# Mutating an antibody Fv against a Paenibacillus head-tail adaptor protein

The target is a head-tail adaptor protein from Paenibacillus. Its binding site spans strands and adjoining loops, with exposed hydrophobic side chains bordered by charged ones.

Target sequence: MWKPGVQQFSTQIRVQHRQETKVNGAPDISYVDADIPLGLCNWKGRGGSESVTAGTVVVADTAELTMWYRPDITEKTRMLLHDDVKLPYEVTNVENVEMRNQFMIVKVKRVVNG

Starting Fv: VH: QVQLQESGPGLVKPSETLSLTCTVSGFSVSRNEWHWVRQAPGKGLEWLGVIQYEGVTWYNTPFTSRLTISVDTSKNQFSLKLSSVTAADTAVYYCARPGKGALAHWGQGTLVTVSS VL: EIVLTQSPDFQSVTPKEKVTITCRASQSIGKYLHWYQQKPDQSPKLLIKHASILESGIPSRFSGSGSGTDFTLTINSLEAEDAATYYCQQNDFLLLTFGQGTKLEIK

Predicted structure:
């Protein structure tokens, strides 16, 4: 049975969910706070990666979060990392550890152009 | 409807541990976020700390060495323990829960007096 | 730590007047600022969330505004029952903090 060191849940995030609405008939994508917006997690940076999309080099900053299971976190969720800048990271993958609804591993990415 | 009720002894001797319980009704204590806030007589509100999801705690800086917040799922309660109390810890203690981020639900408060 | 400073600390006011209370944050907190009313011997009651959203059941004479570092609670046409202490509070990030409070009394 896998259990994380929860005392290492010392990184603050703000959890927001993607919302698609219409403004003047056009789709508009925004993010709204989750019902419980402040979260605590273990944040493990995975370093940057590069890709080329439409001739532009795209650098992504990725991380893996370990946290208590919350069913509201999906690939339509983003995390604002707590520091002076509040960097937004989008969820790319969610794992319910051993399907036990106790802990989850969340992979996130932020695109950094450079 | 969420209801919160603080309980515990109203008098605690200096150097002892203050222990309070918040009983939760209408909601499961599990997988939720629970706060403790206190107010010394004639003073403002002071946030003490939070427990999320039965295990992740964050305490206000002055209390990091003395405060413990925990959850008892079998009784649908969460609790506060504050060790090594002094007269400065005399206050009304509130339990609270956020509704969409703001603290929308409060207990009635319980006065704890620290006196020899 | 995000420090919230309210002004004034105390105000004696006449019924029917407009009352303005301010809260200043030591750093930008976006709109993550909330207002509470506390009457003597009662628990705090949430009035306004996210700077400007009135909580259900709160009279429309209460309103809030601001973002970033400067926030205002307004009571249009004060009622006698509005005599209370008012607190701002932020939840942009932990640690959560309260302003020191503003006490309103009726003349």
């Amino acid at each position: 049975m896998w259990k994380p060191g929860v005392q290492q849940f010392s990184t603050q995030i703000r959890v927001q969910h993607r919302q698609e609405t219409k403004v003047n008939g056009a789709p508009d994508i925004s993010y709204v706070d989750a019902d419980i917006p402040l979260g605590l997690c273990n944040w493990k940076g995975r370093g940057g990666s590069e890709s080329v999309t439409a001739g532009t080099v795209v650098v992504a900053d990725t991380a893996e979060l370990t946290m208590w299971y919350r069913p509201d976190i999906t690939e339509k969720t983003r995390m604002l990392l707590h520091d002076d800048v509040k960097l937004p990271y989008e969820v790319t993958n969610v794992e319910n550890v051993e399907m036990r609804n106790q802990f989850m591993i969340v992979k996130v990415k932020r695109v950094v152009n450079g | 409807q969420v209801q919160l009720q603080e309980s515990g002894p109203g008098l605690v001797k200096p150097s002892e541990t203050l222990s309070l319980t918040c009983t939760v009704s209408g909601f499961s204590v599990s997988r939720n976020e629970w706060h403790w806030v206190r107010q010394a007589p004639g003073k403002g509100l002071e946030w003490l700390g939070v427990i999320q999801y039965e295990g992740v705690t964050w305490y206000n800086t002055p209390f990091t060495s003395r405060l413990t917040i925990s959850v008892d799922t079998s009784k649908n309660q969460f609790s506060l323990k504050l060790s090594s109390v002094t007269a400065a810890d005399t206050a009304v203690y509130y339990c609270a829960r956020p509704g969409k981020g703001a603290l929308a639900h409060w207990g009635q408060g319980t006065l704890v007096t620290v006196s020899s | 730590e995000i420090v919230l400073t309210q002004s004034p600390d105390f105000q004696s006011v006449t019924p029917k007047e407009k009352v303005t209370i301010t809260c200043r944050a030591s750093q930008s907190i976006g709109k993550y600022l909330h207002w509470y009313q506390q009457k003597p011997d009662q628990s705090p009651k949430l009035l306004i969330k996210h700077a400007s959203i009135l909580e259900s059941g709160i009279p429309s004479r209460f309103s809030g505004s601001g973002s970033g570092t400067d926030f205002t609670l307004t009571i249009n046409s004060l009622e006698a029952e509005d005599a209370a202490t008012y607190y701002c509070q932020q939840n942009d990030f932990l640690l959560l903090t309260f302003g020191q409070g503003t006490k309103l009394e009726i003349k």

Numbering runs sequentially along each chain. At the start, the heavy chain covers target Ile36, Leu40, Trp68 and Arg70, mostly through CDR-H2, while the light chain meets target Gln12, Arg14, His82 and Lys86. All structures and binding effects here are computed, and would need to be confirmed by experiment.

## Light-chain F93R

The F93R variant shows improved predicted binding and becomes the running best. In CDR-L3, Phe93 lies against target Gln12 and His82, whereas arginine forms a salt bridge with target Asp84. That pairing apparently outweighs the cost of bringing a positive charge near target Lys86.

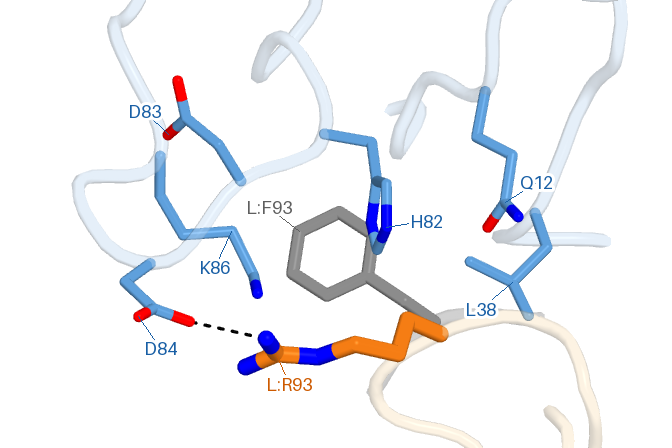
Light-chain F93R near target Gln12, His82, Asp84 and Lys86, with the old side chain gray, the new one orange and target residues blue. Dashes in these pictures mark polar contacts in a single prediction; the discussion ignores those that don't recur across predictions.

## Heavy-chain V56M

The likely effect of V56M is that binding stays about the same, so valine is retained. This CDR-H2 valine touches target Phe9, Leu40 and Trp68. Methionine keeps Leu40 and Trp68 but loses Phe9, while heavy-chain Glu54 picks up Trp68, in what looks like an even exchange.

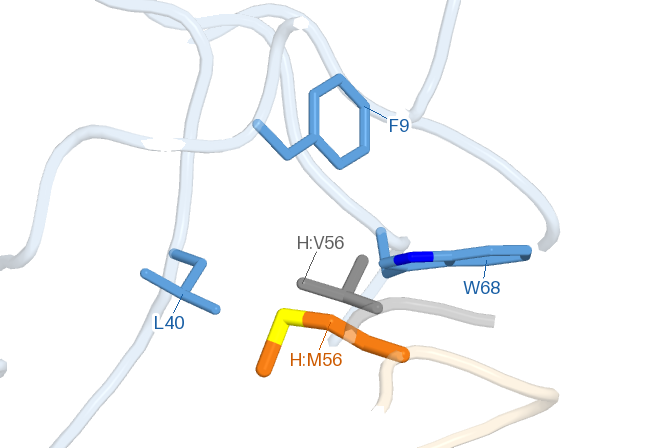
Heavy-chain V56M beside target Phe9, Leu40 and Trp68.

## Light-chain N91V

The model suggests that N91V leaves affinity far lower than before, and the mutation is dropped. Asn91 in CDR-L3 hydrogen-bonds to target Arg14 through its backbone. Valine could do the same in principle, so its branched side chain may disturb the loop, but the variant has no reliable pose in which to check.

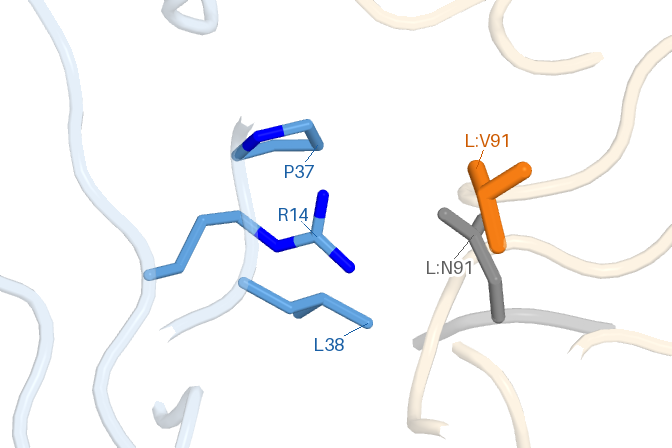
Light-chain N91V with target Arg14, Pro37 and Leu38.

## Light-chain Y32G

Compared with the running best, Y32G produces much looser predicted binding, so tyrosine stays. This CDR-L1 residue rests against target Arg14 and Asp33 and hydrogen-bonds to the latter. Glycine offers neither ring nor hydroxyl, which plausibly explains why the Fv can no longer be placed with confidence.

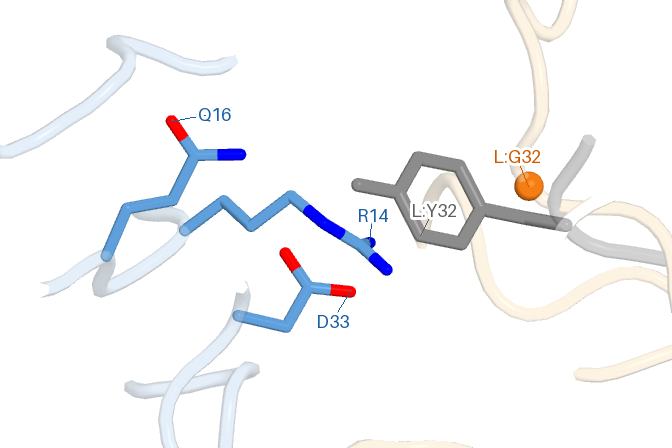
Light-chain Y32G with target Arg14, Gln16 and Asp33.

## Heavy-chain Y53E

Under Y53E, predicted affinity moves downward, and the variant is set aside. Tyr53 in CDR-H2 packs against target Trp68 and Arg70 and hydrogen-bonds to the arginine. Glutamate instead touches target Ile36 and sits near Asp72, which probably repels it. The Fv shifts, separating heavy-chain Arg31 from target Asn101, and heavy-chain Val56 from target Phe9 and Leu40.

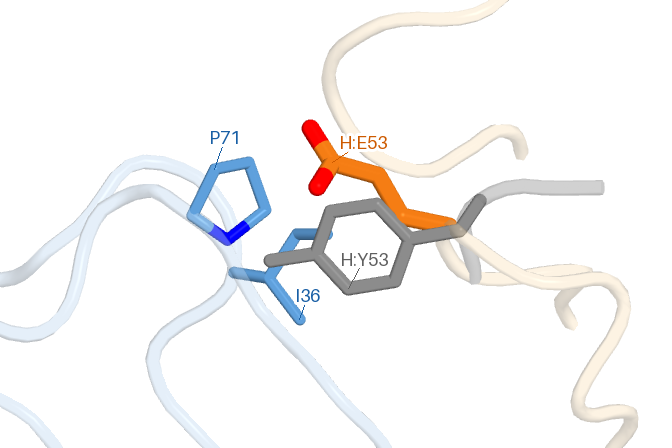
Heavy-chain Y53E near target Ile36 and Pro71, with the old binder superposed on the new pose.

## Heavy-chain V56M and W58H, light-chain D92M

Under V56M, W58H and D92M together, the interface is expected to become far weaker, and none is kept. In the running best, heavy-chain Trp58 covers target Ser10 and Leu40, and light-chain Asp92 pairs with target Lys86. The variant has no dependable pose. Since V56M alone is neutral, suspicion falls on the smaller ring or the lost charge, but their effects cannot be separated.

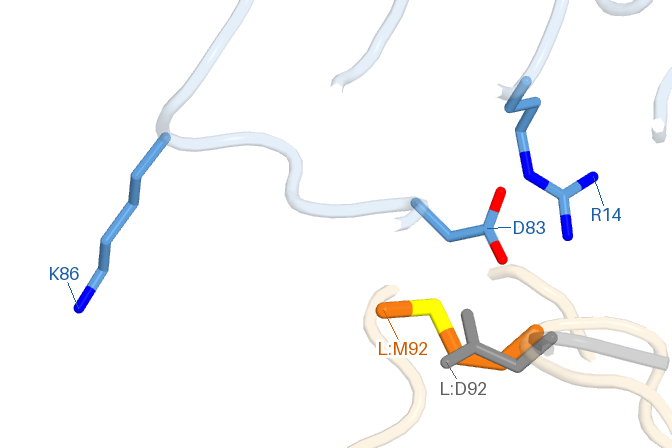
Light-chain D92M with target Arg14, Asp83 and Lys86.

## Heavy-chain Y53P

The Y53P variant shows essentially unchanged predicted binding and is not adopted. Proline trades the tyrosine's contacts with target Trp68 and Arg70 for Ile36, and the pose shifts with the same losses elsewhere as under Y53E. Here, though, no acid approaches target Asp72. Heavy-chain Gln52 also reaches target Ile36 and light-chain His50 hydrogen-bonds to target Asp33, which may compensate.

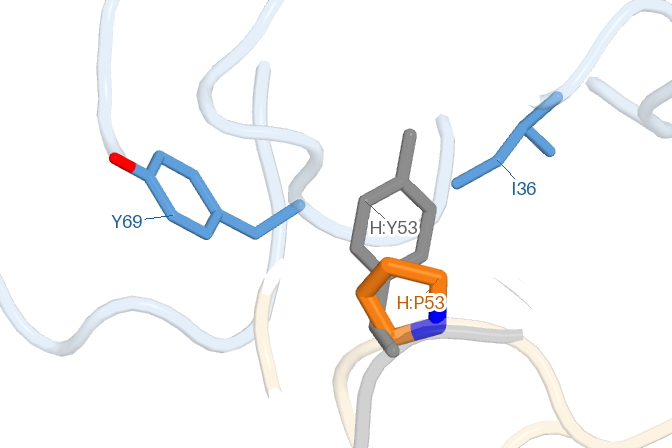
Heavy-chain Y53P near target Ile36 and Tyr69, with the old binder superposed on the new pose.

## Heavy-chain W58Y

The predicted effect of W58Y is that binding gets stronger, and it joins light-chain F93R in the running best. This CDR-H2 position keeps target Leu40, exchanges Ser10 for Gly39, and gains a hydrogen bond to the Leu40 backbone.

The benefit may also come from the accompanying shift in pose. Heavy-chain Gln52 now meets target Ile36, and light-chain Asp92 and Leu94 reach target His82 and Gly39, respectively. Some contacts lapse, including that of heavy-chain Tyr53 with target Trp68.

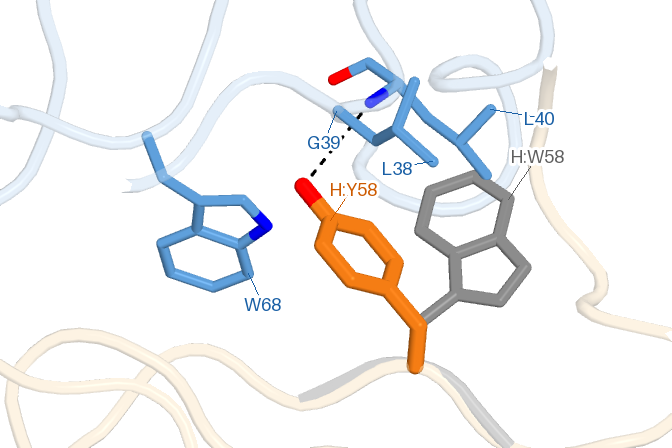
Heavy-chain W58Y near target Gly39, Leu40 and Trp68, with the old binder superposed on the new pose.

## Heavy-chain G55Q

The model suggests that G55Q leaves affinity higher than before, so it is carried forward. Gly55 in CDR-H2 makes no lasting contact, whereas glutamine is long enough to hydrogen-bond to the backbone of target Asn101. The added reach seems worth the loss of the bond between light-chain Asp92 and target His82.

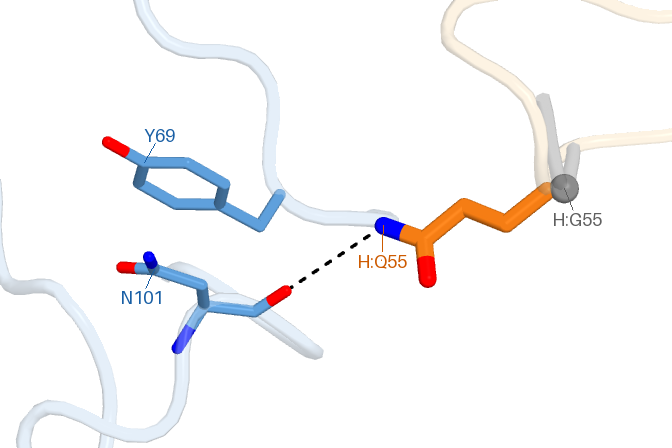
Heavy-chain G55Q with target Tyr69 and Asn101.

## Heavy-chain Y53D

Against the running best, Y53D produces far looser computed binding and is discarded. In the current pose, heavy-chain Tyr53 nestles against target Ile36, Arg70 and Pro71 and hydrogen-bonds to Asp72. Aspartate only grazes Ile36 and Arg70. It is probably too short to fill the space and, like glutamate, poorly suited to a loop bearing its own negative charge.

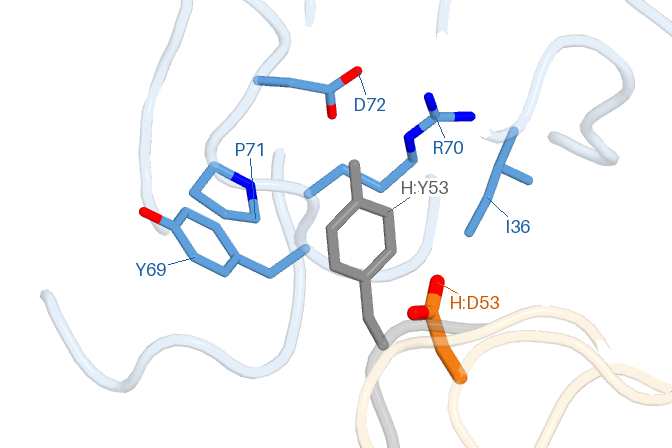
Heavy-chain Y53D with target Ile36, Arg70, Pro71 and Asp72.

## Light-chain D92K

Under D92K, modelled affinity moves downward, and the running best stands. This CDR-L3 position keeps its backbone bond to target Arg14 and switches its salt bridge from target Lys86 to Asp83. Although the charges match, heavy-chain Tyr58 loses target Gly39 and its bond to Leu40, and light-chain Arg93 leaves target Gln12. Those losses may outweigh the packing gained elsewhere on target Trp68 and Asp33.

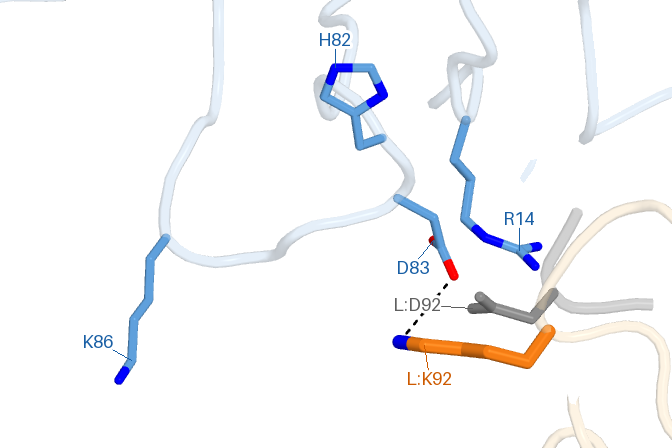
Light-chain D92K with target Arg14, His82, Asp83 and Lys86.

## Heavy-chain Q52F

Under Q52F, the interface is predicted to become much weaker, so glutamine remains. Gln52 in CDR-H2 touches target Ile36 and hydrogen-bonds to the Leu38 backbone. Phenylalanine lies against target Leu38 and Leu40 but cannot make that bond. The pose shifts, drawing heavy-chain Tyr53 from target Ile36, Pro71 and Asp72 toward Trp68, which suggests that the glutamine helps hold the loop in register.

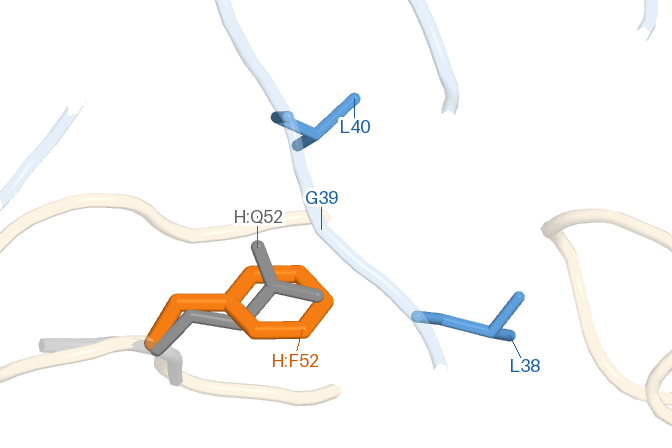
Heavy-chain Q52F near target Leu38, Gly39 and Leu40, with the old binder superposed on the new pose.

## Heavy-chain E33L

The E33L variant shows sharply reduced predicted binding and is not kept. Glu33 in CDR-H1 leans on target Ile36, a partner that ought to suit leucine, yet no trustworthy pose emerges. The contacts do not explain this result.

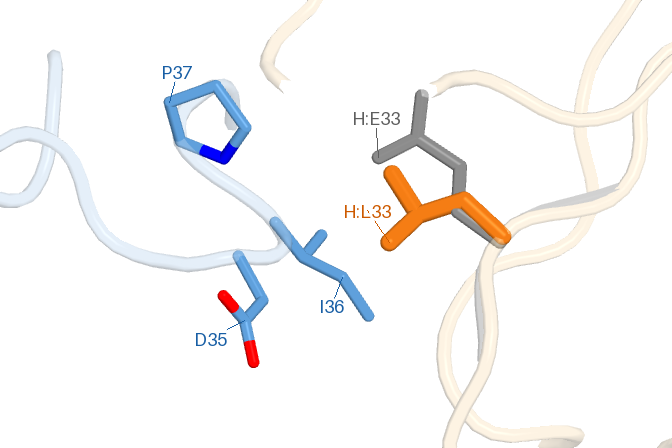
Heavy-chain E33L near target Asp35, Ile36 and Pro37, with the variant superposed on the earlier design's pose.

## Heavy-chain V56Q and Y58F, light-chain D92L

The expected effect of V56Q, Y58F and D92L together is that binding gets stronger, and all three enter the running best. Heavy-chain Gln56 spans target Leu40 and Trp68, where valine by now touches only Trp68. Heavy-chain Phe58 stays on target Leu40 but loses the hydrogen bond along with the hydroxyl.

Light-chain Leu92 gives up the salt bridge to target Lys86, packs against Asp83 and preserves the backbone bond to Arg14. Heavy-chain Gln55 and light-chain Tyr32 also gain packing on target Trp68 and Asp33, respectively. Better fit may repay the lost polar contacts, though no single mutation can be credited.

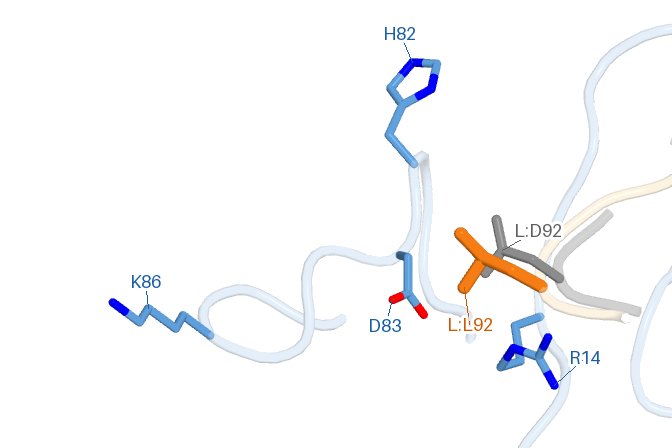
Light-chain D92L with target Arg14, His82, Asp83 and Lys86.

## Heavy-chain Y53R and Q56D, light-chain L95I

The model suggests that Y53R, Q56D and L95I leave affinity far lower, and the set is dropped. Heavy-chain Arg53 keeps target Ile36 and bonds to the Tyr69 backbone, but abandons Arg70, Pro71 and Asp72. Heavy-chain Asp56 holds target Trp68 without Leu40. In the light chain, CDR-L3 position 95 loses its faint contact with target Gln12, and Tyr32 releases target Asp33. Any of these changes could contribute.

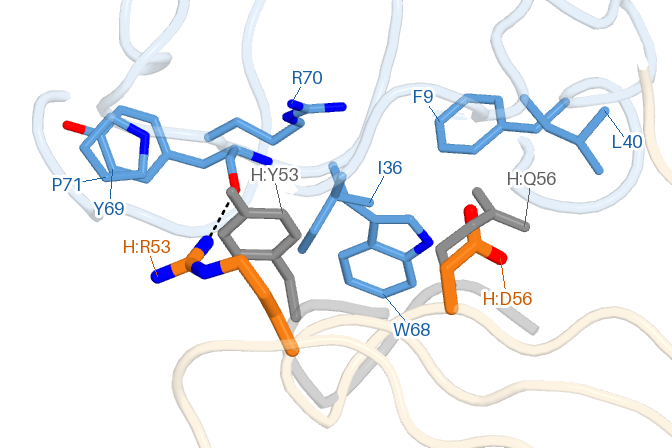
Heavy-chain Y53R and Q56D with target Ile36, Leu40, Trp68, Tyr69, Arg70 and Pro71.

## Heavy-chain Q56N

Compared with the running best, Q56N produces looser predicted binding, so glutamine is retained. The shorter amide still touches target Leu40 and Trp68, suggesting an indirect cost. Heavy-chain Tyr53 loses its bond to target Asp72, and the salt bridge to target Asp35 passes from heavy-chain Lys100 to heavy-chain Arg97, with the lysine now bonding through its backbone.

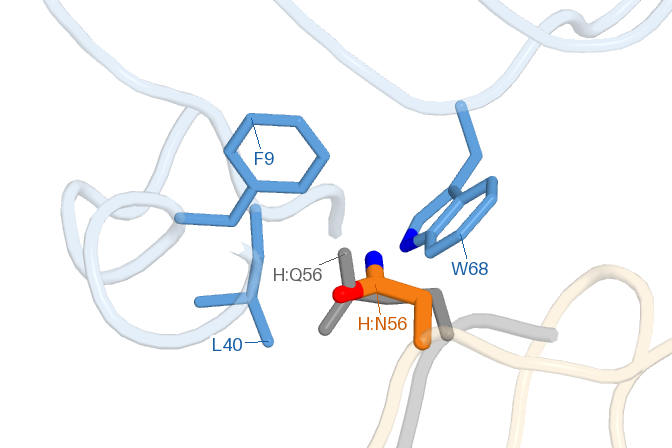
Heavy-chain Q56N with target Phe9, Leu40 and Trp68.

## The final design and what the target favors

The best design overall carries heavy-chain G55Q, V56Q and W58F with light-chain D92L and F93R. It is predicted to bind far better than the start, with a confidently modelled interface.

Final Fv: VH: QVQLQESGPGLVKPSETLSLTCTVSGFSVSRNEWHWVRQAPGKGLEWLGVIQYEQQTFYNTPFTSRLTISVDTSKNQFSLKLSSVTAADTAVYYCARPGKGALAHWGQGTLVTVSS VL: EIVLTQSPDFQSVTPKEKVTITCRASQSIGKYLHWYQQKPDQSPKLLIKHASILESGIPSRFSGSGSGTDFTLTINSLEAEDAATYYCQQNLRLLLTFGQGTKLEIK

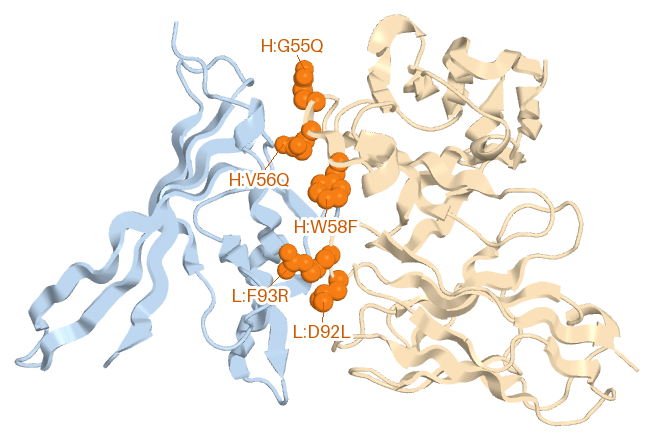
The whole final complex, with the target pale blue, the binder pale orange and side chains that differ from the start as orange spheres.

In the heavy chain, the predictions favor uncharged side chains at the main CDR-H2 contacts. Gln52 supplies an amide for the backbone of target Leu38, and Tyr53 covers target Ile36, Arg70 and Pro71, although proline is tolerated in an earlier background. Glutamines at 55 and 56, with tyrosine or phenylalanine at 58, suit the patch around target Leu40 and Trp68. Outside that loop, heavy-chain Glu33 is worth keeping, and heavy-chain Lys100 pairs with target Asp35.

In the light chain, they favor Tyr32 against target Arg14 and Asp33, and a CDR-L3 backbone that bonds to target Arg14 from positions 91 and 92 and to Gln12 from 94. Asparagine is preferred at 91 and arginine at 93, while leucine at 92 is supported only in combination.

The predictions argue against acids at heavy-chain 53, a bulky ring at 52, leucine at 33 and a shortened amide at 56. In the light chain they disfavor removing the ring at 32, valine at 91 and lysine at 92, even though that lysine finds a salt bridge of its own.